# Reading the interface between a nanobody and a BrnT toxin

The target is a bacterial BrnT family toxin.

Target sequence: MWDWDEEKRRSNLAKHGVDFAAIEDFEWSSALIRTDARRDYSELREAALGLIGPRVHFVAFTRRSGRIRIICLRKANGREEKLWIAERGS

Starting nanobody sequence: EVKLVESGGGLVQPGGSLRLSCAASGFTIRNYILGWYRQTPGKQRDLVADIIGLDGLKYGDSVKGRFTISRDNTKNTVYLQMNSLKPEDTAVYYCAAFVLGSTGEEYWGQGTQVTVSS

Modelled complex:
């Protein structure tokens, strides 16, 4: 189940042109996932690079008891896309 | 129908090893958070390990360095390799799958007993 702050959803859409609802189409099975052990808030942040349709996207999230809270969702930049291709594209 | 079936539990001596398996049917595991939880009588289920995708691993503090979660998408199966077992690891171990989507569905196996005793 997806969880997000509605105000962050609106802010993310305005800033990046991507609605958090698009996460339903994110391909987790081929994603690159990294866990950041640093604590910027009270919870660990993780990042994933993966496909939504034909485009690599970046998602920032936290994971709690089988639930994911979406913090940021945007198209991947060139470096991120190249990284994903190198690690998953072959 | 979605179904999870655990196997591999049993009685083992301290310092020993066990490998738990969780076979999934009725769905492909690729779009789920897959995990192992454990429960002792009178306590809540605790996270042992979970995995998102191929490399999004997370472990409970008490098992880090001793347990390894893995998945084999071709066999639709998730594993828990348990090494250096301690009496404190005695519990019922549950496999769980949490949907990565709008439905919010979660599925649990019936559990397998692990007993670590000399």
């Amino acid at each position: 189940m997806w969880d997000w702050d509605e105000e962050k959803r609106r802010s993310n859409l305005a800033k990046h042109g991507v609605d958090f609802a698009a996460i339903e189409d994110f391909e987790w099975s081929s994603a690159l996932i990294r866990t950041d052990a640093r604590r910027d808030y009270s919870e660990l942040r993780e990042a994933a690079l993966g496909l939504i349709g034909p485009r690599v996207h970046f998602v920032a999230f936290t994971r709690r008891s089988g639930r994911i809270r979406i913090i940021c969702l945007r198209k991947a930049n060139g470096r991120e896309e190249k990284l994903w291709i190198a690690e998953r594209g072959s | 129908e979605v179904k999870l079936v655990e196997s591999g539990g049993g009685l083992v001596q301290p310092g020993g090893s066990l490998r738990l398996s969780c076979a999934a049917s009725g769905f492909t595991i690729r779009n789920y958070i897959l995990g192992w939880y454990r429960q002792t009588p009178g306590k809540q289920r605790d996270l042992v390990a979970d995995i998102i995708g191929l490399d999004g691993l997370k472990y409970g503090d008490s098992v880090k360095g001793r347990f390894t979660i893995s998945r084999d998408n071709t066999k639709n199966t998730v594993y828990l390799q348990m090494n250096s077992l301690k009496p404190e690891d005695t519990a019922v171990y549950y496999c769980a799958a949490f949907v990565l989507g709008s439905t919010g569905e979660e599925y649990w196996g019936q559990g397998t007993q692990v007993t670590v005793s000399s």

Every effect described here, like every structure, comes from a computed model of the complex and not from measurement.

## CDR2 and its surroundings

The first design makes the changes R30K+I52R+F98Y in the binder (numbered sequentially along the chain). In the starting nanobody, which serves as the parent sequence, R30 rests on target S29, F98 on target G66, and I52 sits among target W28, I33, R63 and I68. The design greatly underperforms in silico, and no reliable binding pose emerges. An arginine at 52 would plausibly be unwelcome among hydrophobic side chains and beside another positive charge, though the three changes are not separated.

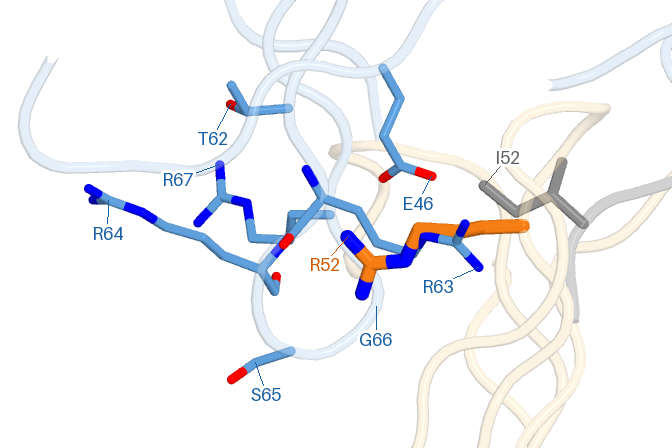
I52R laid onto the parent pose near target R63, S65 and G66, with the old side chain gray, the new one orange and target residues blue. Each close-up shows one of several predicted models, with close polar atoms joined by dashes; the description keeps to bonds found in a majority of the models.

D55M replaces a CDR2 aspartate that hydrogen bonds to the backbone of target I33 and forms a salt bridge with target R88. The modelled interaction gets much weaker, leaving the nanobody's placement uncertain. Methionine has no charge and accepts hydrogen bonds poorly, so it probably cannot take over either job.

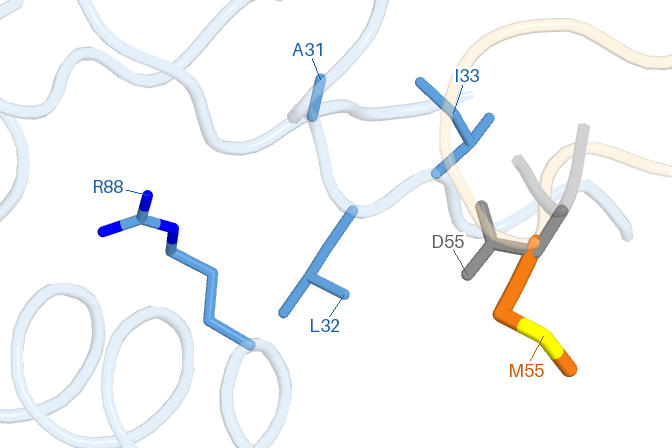
D55M beside target A31, L32, I33 and R88.

I51L exchanges one isomer for another at a CDR2 position that only grazes target R63. This is computed to be highly unfavorable, and the complex has no well-defined arrangement. So slight a contact does not explain the result. The branching of the side chain may matter for how the nanobody supports its own loop.

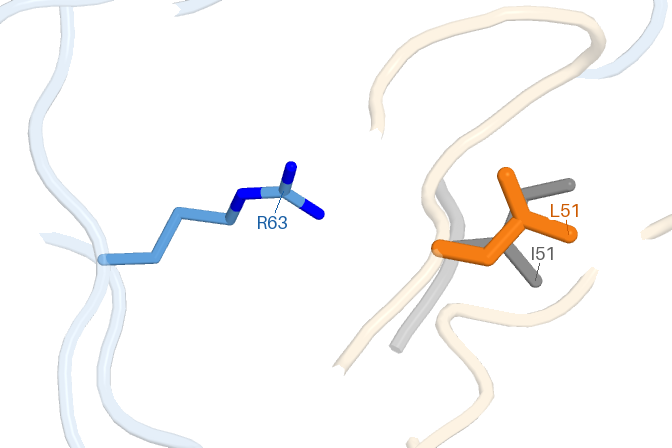
I51L near target R63.

I52D alters only the isoleucine lying against target W28, I33, R63 and I68. It is predicted to destabilize the complex severely, with no dependable pose. Although aspartate could in principle pair with target R63, it is short and costly to strip of water, which suggests that nonpolar packing matters more here.

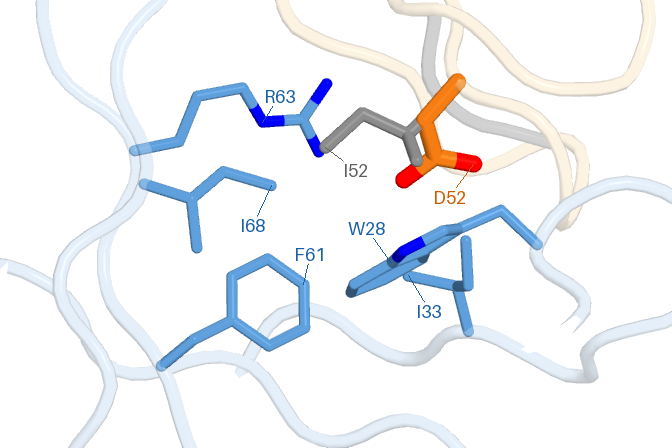
I52D laid onto the parent pose among target W28, I33, F61, R63 and I68.

I51D+D55G+G56Y changes three CDR2 residues: I51 brushes target R63, D55 holds target I33 and R88, and G56 hydrogen bonds through its backbone to target R63. In silico the design underperforms by a wide margin and cannot be placed with confidence. Losing the carboxylate at 55 could be enough, but a charge at 51 or a ring at 56 may also disturb the loop.

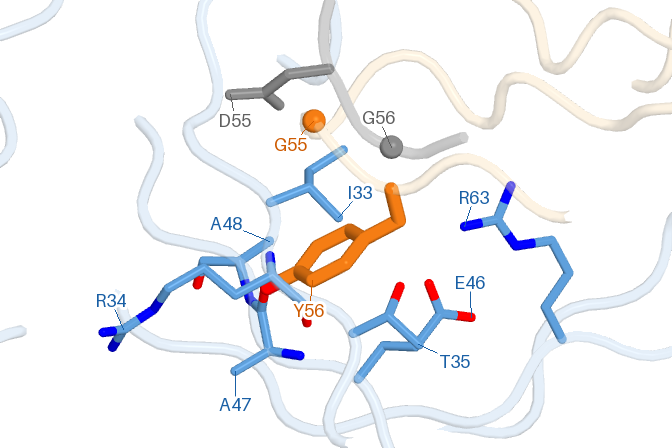
D55G+G56Y laid onto the parent pose near target I33, T35, E46 and R63.

N31V+D55Y pairs a change in CDR1, where N31 lightly touches target S29, with another replacement of the aspartate that engages target I33 and R88. The modelled interaction gets far weaker, and no trustworthy pose results. Tyrosine can hydrogen bond but cannot supply the salt bridge. That reading agrees with the other variants at 55, although N31V may contribute.

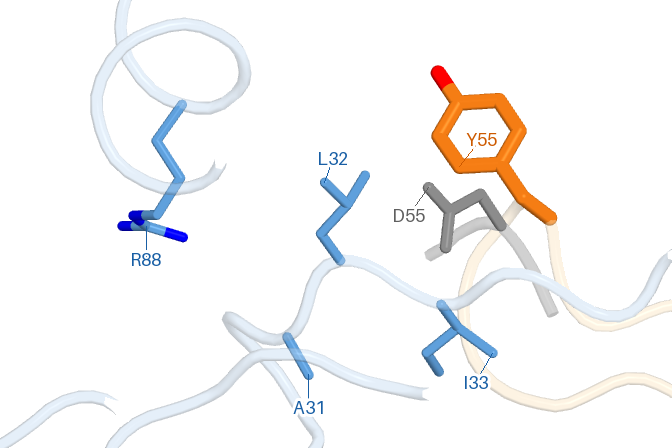
D55Y beside target A31, L32, I33 and R88.

G53Y+L57D+S102M involves residues with only marginal contacts. In CDR2, G53 lies near target W28 and I33, and L57 near target T35 and R63; in CDR3, S102 lies near target W2 and E24. The combination is computed to be very unfavorable, with no clear binding mode. Lost contacts hardly account for this. A glycine may be needed for its small size or backbone freedom, making G53Y one suspect.

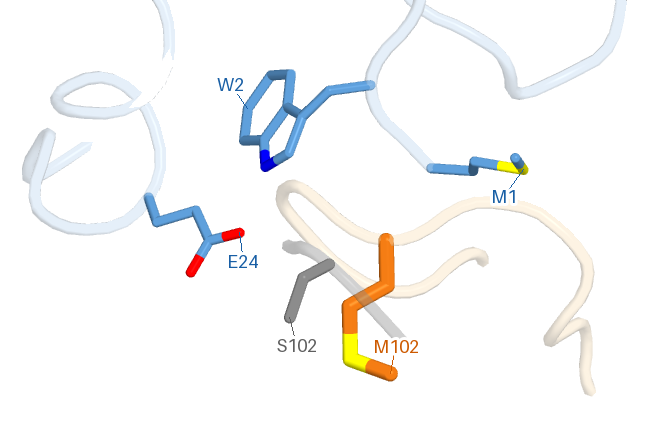
S102M laid onto the parent pose near target M1, W2 and E24.

D50L puts leucine in place of the CDR2 aspartate that forms a salt bridge with target R63. The change is predicted to destabilize the complex greatly, and the pose becomes unreliable. The two side chains branch in the same way, so the likely cause is the missing negative charge opposite the arginine.

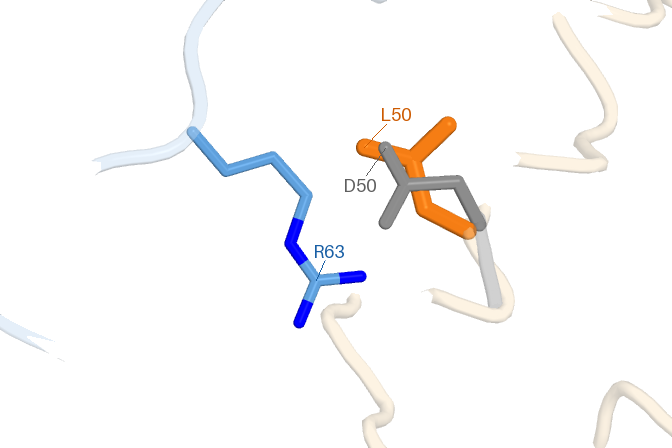
D50L laid onto the parent pose beside target R63.

## CDR3, the target's N-terminus and the loop glycines

In R30K+F98M+V99S, the outgoing R30 lies against target S29 and F98 against target G66, while V99 shares a backbone-to-backbone hydrogen bond with target M1. This design outperforms the parent sequence in silico and takes its place.

Binder K30 and M98 keep the same partners, and S99 only skims target M1. Elsewhere, binder D55 gains packing against target I33, while binder L100 loses it against target W2. These shifts offer no clear explanation, and no single change can take the credit.

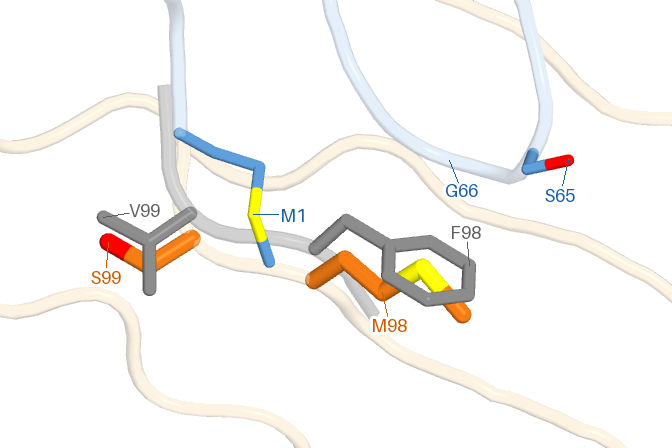
F98M+V99S near target M1, S65 and G66.

G101T+S102N+E105M stays within CDR3. In the new parent sequence, G101 makes a backbone-to-backbone hydrogen bond with target M1, S102 hydrogen bonds to target E24, and E105 has no consistent partner on the target. The modelled interaction is essentially unchanged, so these changes are not kept. Binder T101 merely brushes target M1, W2 and E24, while N102 leans on target W2 and bonds through its backbone to E24. M105 still makes no lasting contact. Gains and losses may simply cancel.

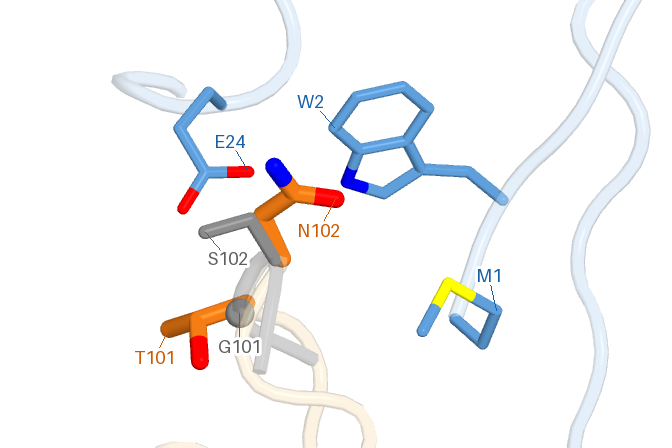
G101T+S102N beside target M1, W2 and E24.

G53L+G101M gives side chains to two glycines, the first now at the edge of target W28 and S29, the second bonded to the backbone of target M1. The design underperforms badly in silico, without a convincing pose. Both designs that enlarge position 53 fare this way, hinting at limited room, though neither isolates it.

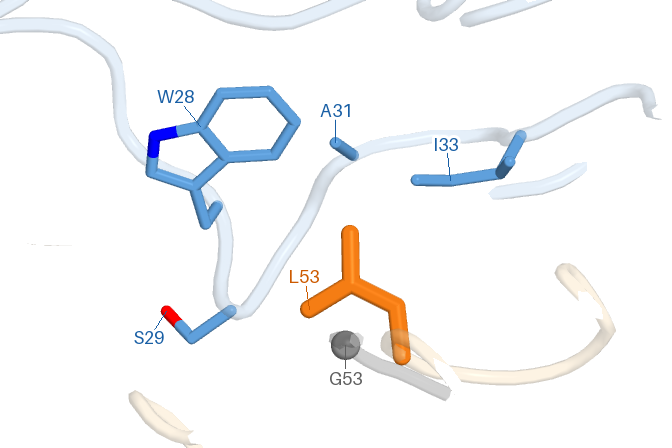
G53L near target W28, S29, A31 and I33.

G56H replaces just the CDR2 glycine whose backbone hydrogen bonds to target R63. The modelled interaction gets much weaker, and the nanobody has no settled position. Histidine has the same backbone groups, so the problem is probably bulk, or a loop conformation that only glycine adopts easily.

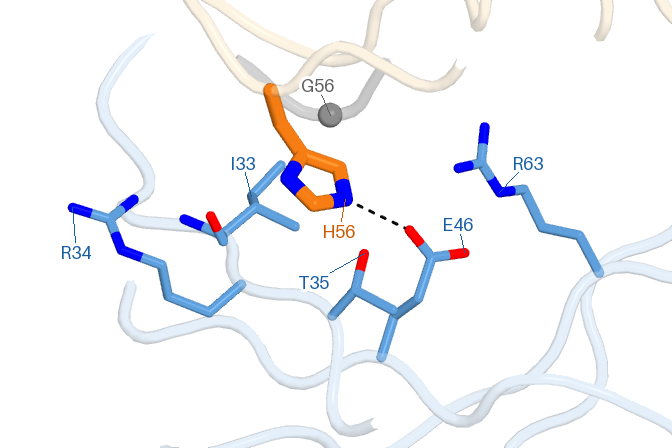
G56H near target I33, R34, T35, E46 and R63.

G101S adds a small polar side chain to the CDR3 residue that pairs with the backbone of target M1. The change is computed to be favorable and joins the parent sequence. S101 lacks that hydrogen bond and touches target M1, W2 and E24 only lightly, so the contacts do not explain the gain. Serine might restrain the loop while adding little bulk.

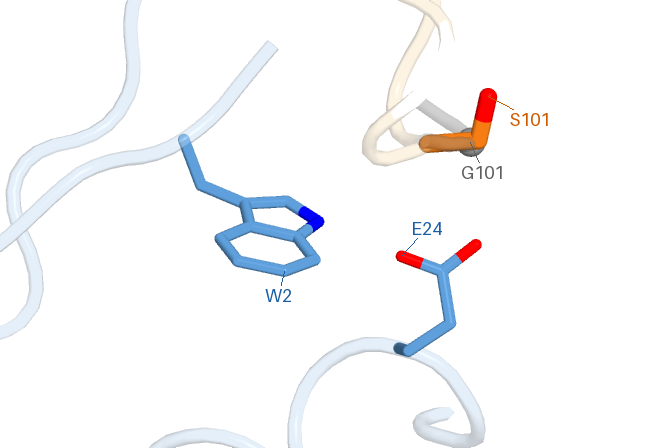
G101S beside target W2 and E24.

I52E+G56L changes the isoleucine nestled among target W28, I33, R63 and I68, along with the glycine bonded to target R63. Together they are predicted to destabilize the complex sharply, and no credible pose remains. Either could be responsible, since a charge at 52 and a side chain at 56 have each been unfavorable alone.

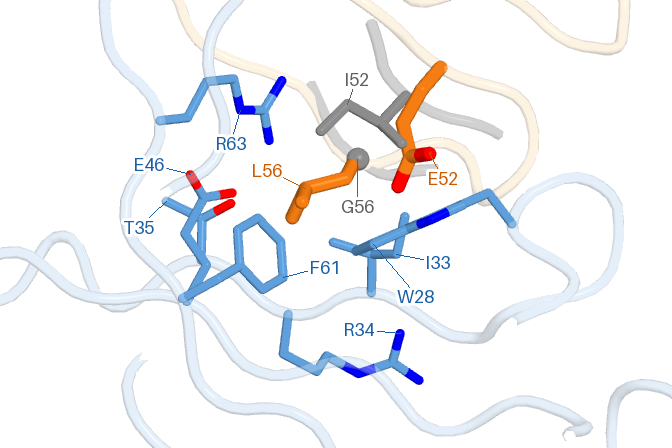
I52E+G56L laid onto the parent pose near target W28, I33, T35, F61 and R63.

## The polar rim and the patch around target W28

L54Q+S101K changes two lightly engaged residues: L54 in CDR2 now just reaches target S29 and R88, and S101 skims target M1, W2 and E24. The modelled interaction gets stronger, and both changes are carried forward.

Binder Q54 hydrogen bonds to the backbone of target S29, while K101 lies along target E24 and hydrogen bonds to its backbone. Long side chains tipped with hydrogen bond donors seem well suited to reaching these backbone groups, although the share of each change is unknown.

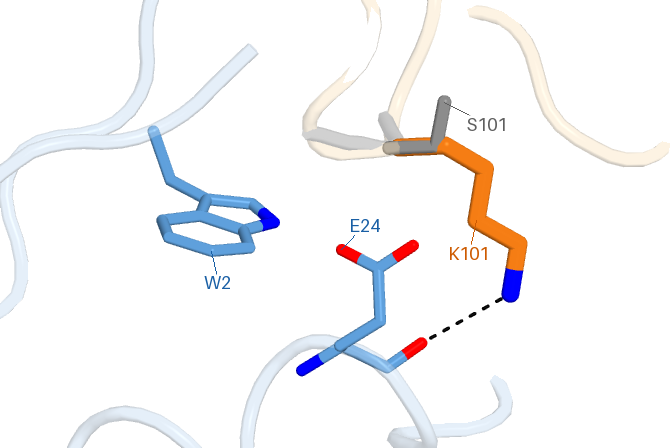
S101K beside target W2 and E24.

I52M+L100F varies two hydrophobic residues that share a patch. Both meet target W28 and I68, and I52 also contacts target I33 and R63. The pair is computed to be strongly unfavorable. M52 reaches target F61 but loses target I33, while F100 keeps its packing partners and adds a backbone hydrogen bond to target W2. The binder's own I33, in CDR1, comes away from target G66. Shape may therefore matter here as well as hydrophobicity.

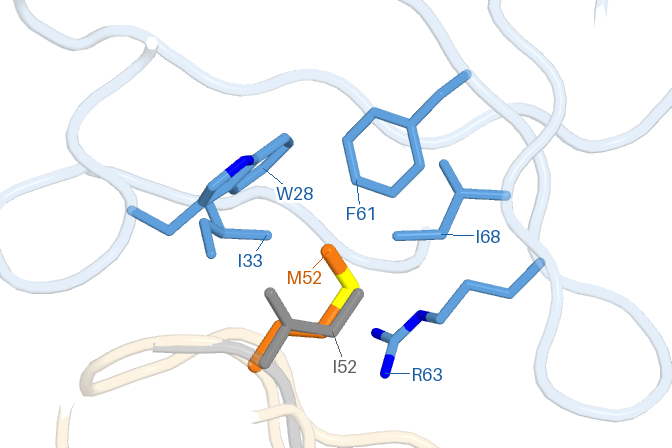
I52M among target W28, I33, F61, R63 and I68.

D50W+I52E+L100V replaces the salt bridge partner of target R63 and both residues covering target W28 and I68. The design underperforms heavily in silico, with no reliable arrangement of the complex. Removing the charge at 50 and adding one at 52 both echo earlier losses, and the shorter valine may cover the patch less well.

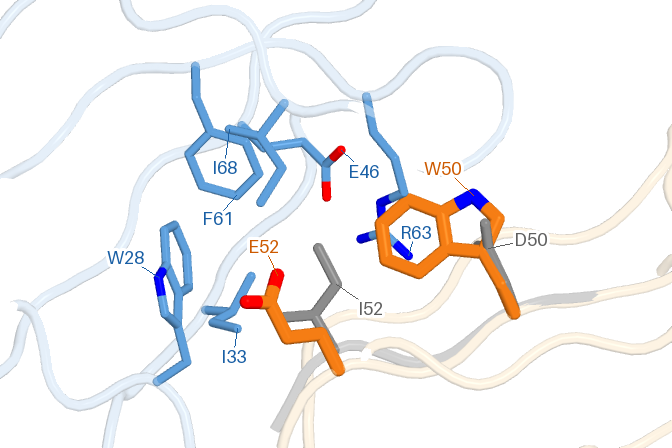
D50W+I52E laid onto the parent pose near target W28, E46, R63 and I68.

K30R+K58L+K101S replaces three binder lysines. K30 rests on target S29, while K58 and K101 lie along target R63 and E24 respectively, each hydrogen bonding to its partner's backbone. The modelled interaction gets far weaker. R30 and L58 keep the packing, but the bond from 58 is gone and S101 only grazes target M1, W2 and E24. The two lost hydrogen bonds probably outweigh a new one from binder Y37 to the backbone of target G66.

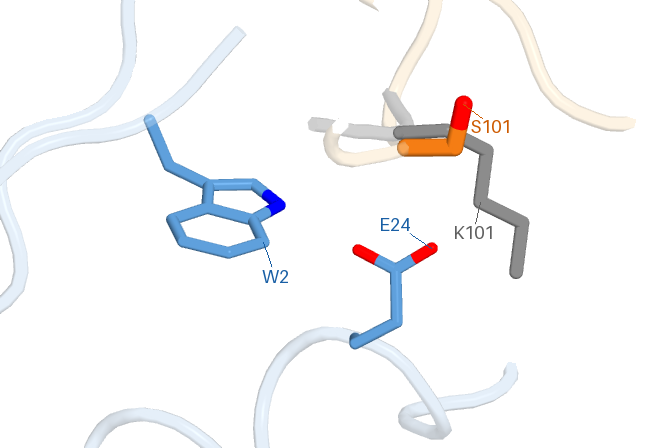
K101S beside target W2 and E24.

I52M+Q54Y+K58W alters the isoleucine set against target W28, I33, R63 and I68, plus the residues bonded to the backbones of target S29 and R63. This is predicted to destabilize the complex greatly. M52 keeps those partners and adds target F61, Y54 lies against target S29 and R88, and W58 shifts to target L44. Both hydrogen bonds disappear, and binder I33 again leaves target G66. The added packing apparently cannot make up for these losses.

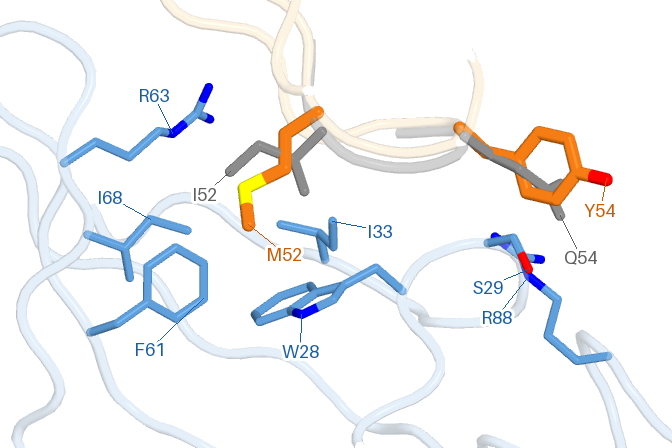
I52M+Q54Y near target W28, S29, I33, F61 and R88.

## The interface as a whole

The best design overall carries R30K+L54Q+F98M+V99S+G101K. It far outperforms the starting nanobody in silico, and its interface is predicted with confidence.

Final sequence: EVKLVESGGGLVQPGGSLRLSCAASGFTIKNYILGWYRQTPGKQRDLVADIIGQDGLKYGDSVKGRFTISRDNTKNTVYLQMNSLKPEDTAVYYCAAMSLKSTGEEYWGQGTQVTVSS

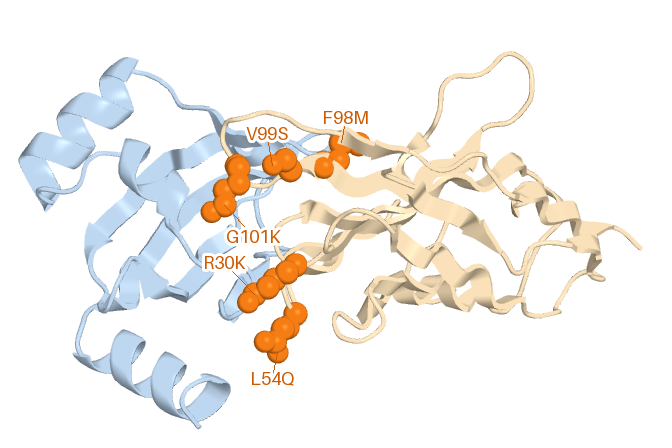
The whole final complex, with the target pale blue, the binder pale orange and side chains that differ from the start as orange spheres.

The predictions favor a binder that covers target W28 and I68 with branched aliphatic side chains, isoleucine at 52 and leucine at 100. Around them, they favor aspartates at 50 and 55 to pair with target R63 and R88. The rest of CDR2 does best with isoleucine at 51, glycine at 56 and probably glycine at 53.

At the rim, the models favor long polar side chains that reach the target's backbone: Q54 to target S29, K58 to target R63 and K101 to target E24, though this evidence comes from combined changes. In the final model, binder K30 also rests on target S29, binder I33 and M98 meet target G66, S99 pairs with the backbone of target M1, and S102 engages target W2 and E24.

The predictions argue against a charge at 52, the loss of either aspartate and bulk at the CDR2 glycines. They also disfavor designs that exchange the rim's hydrogen bonds for nonpolar or aromatic packing.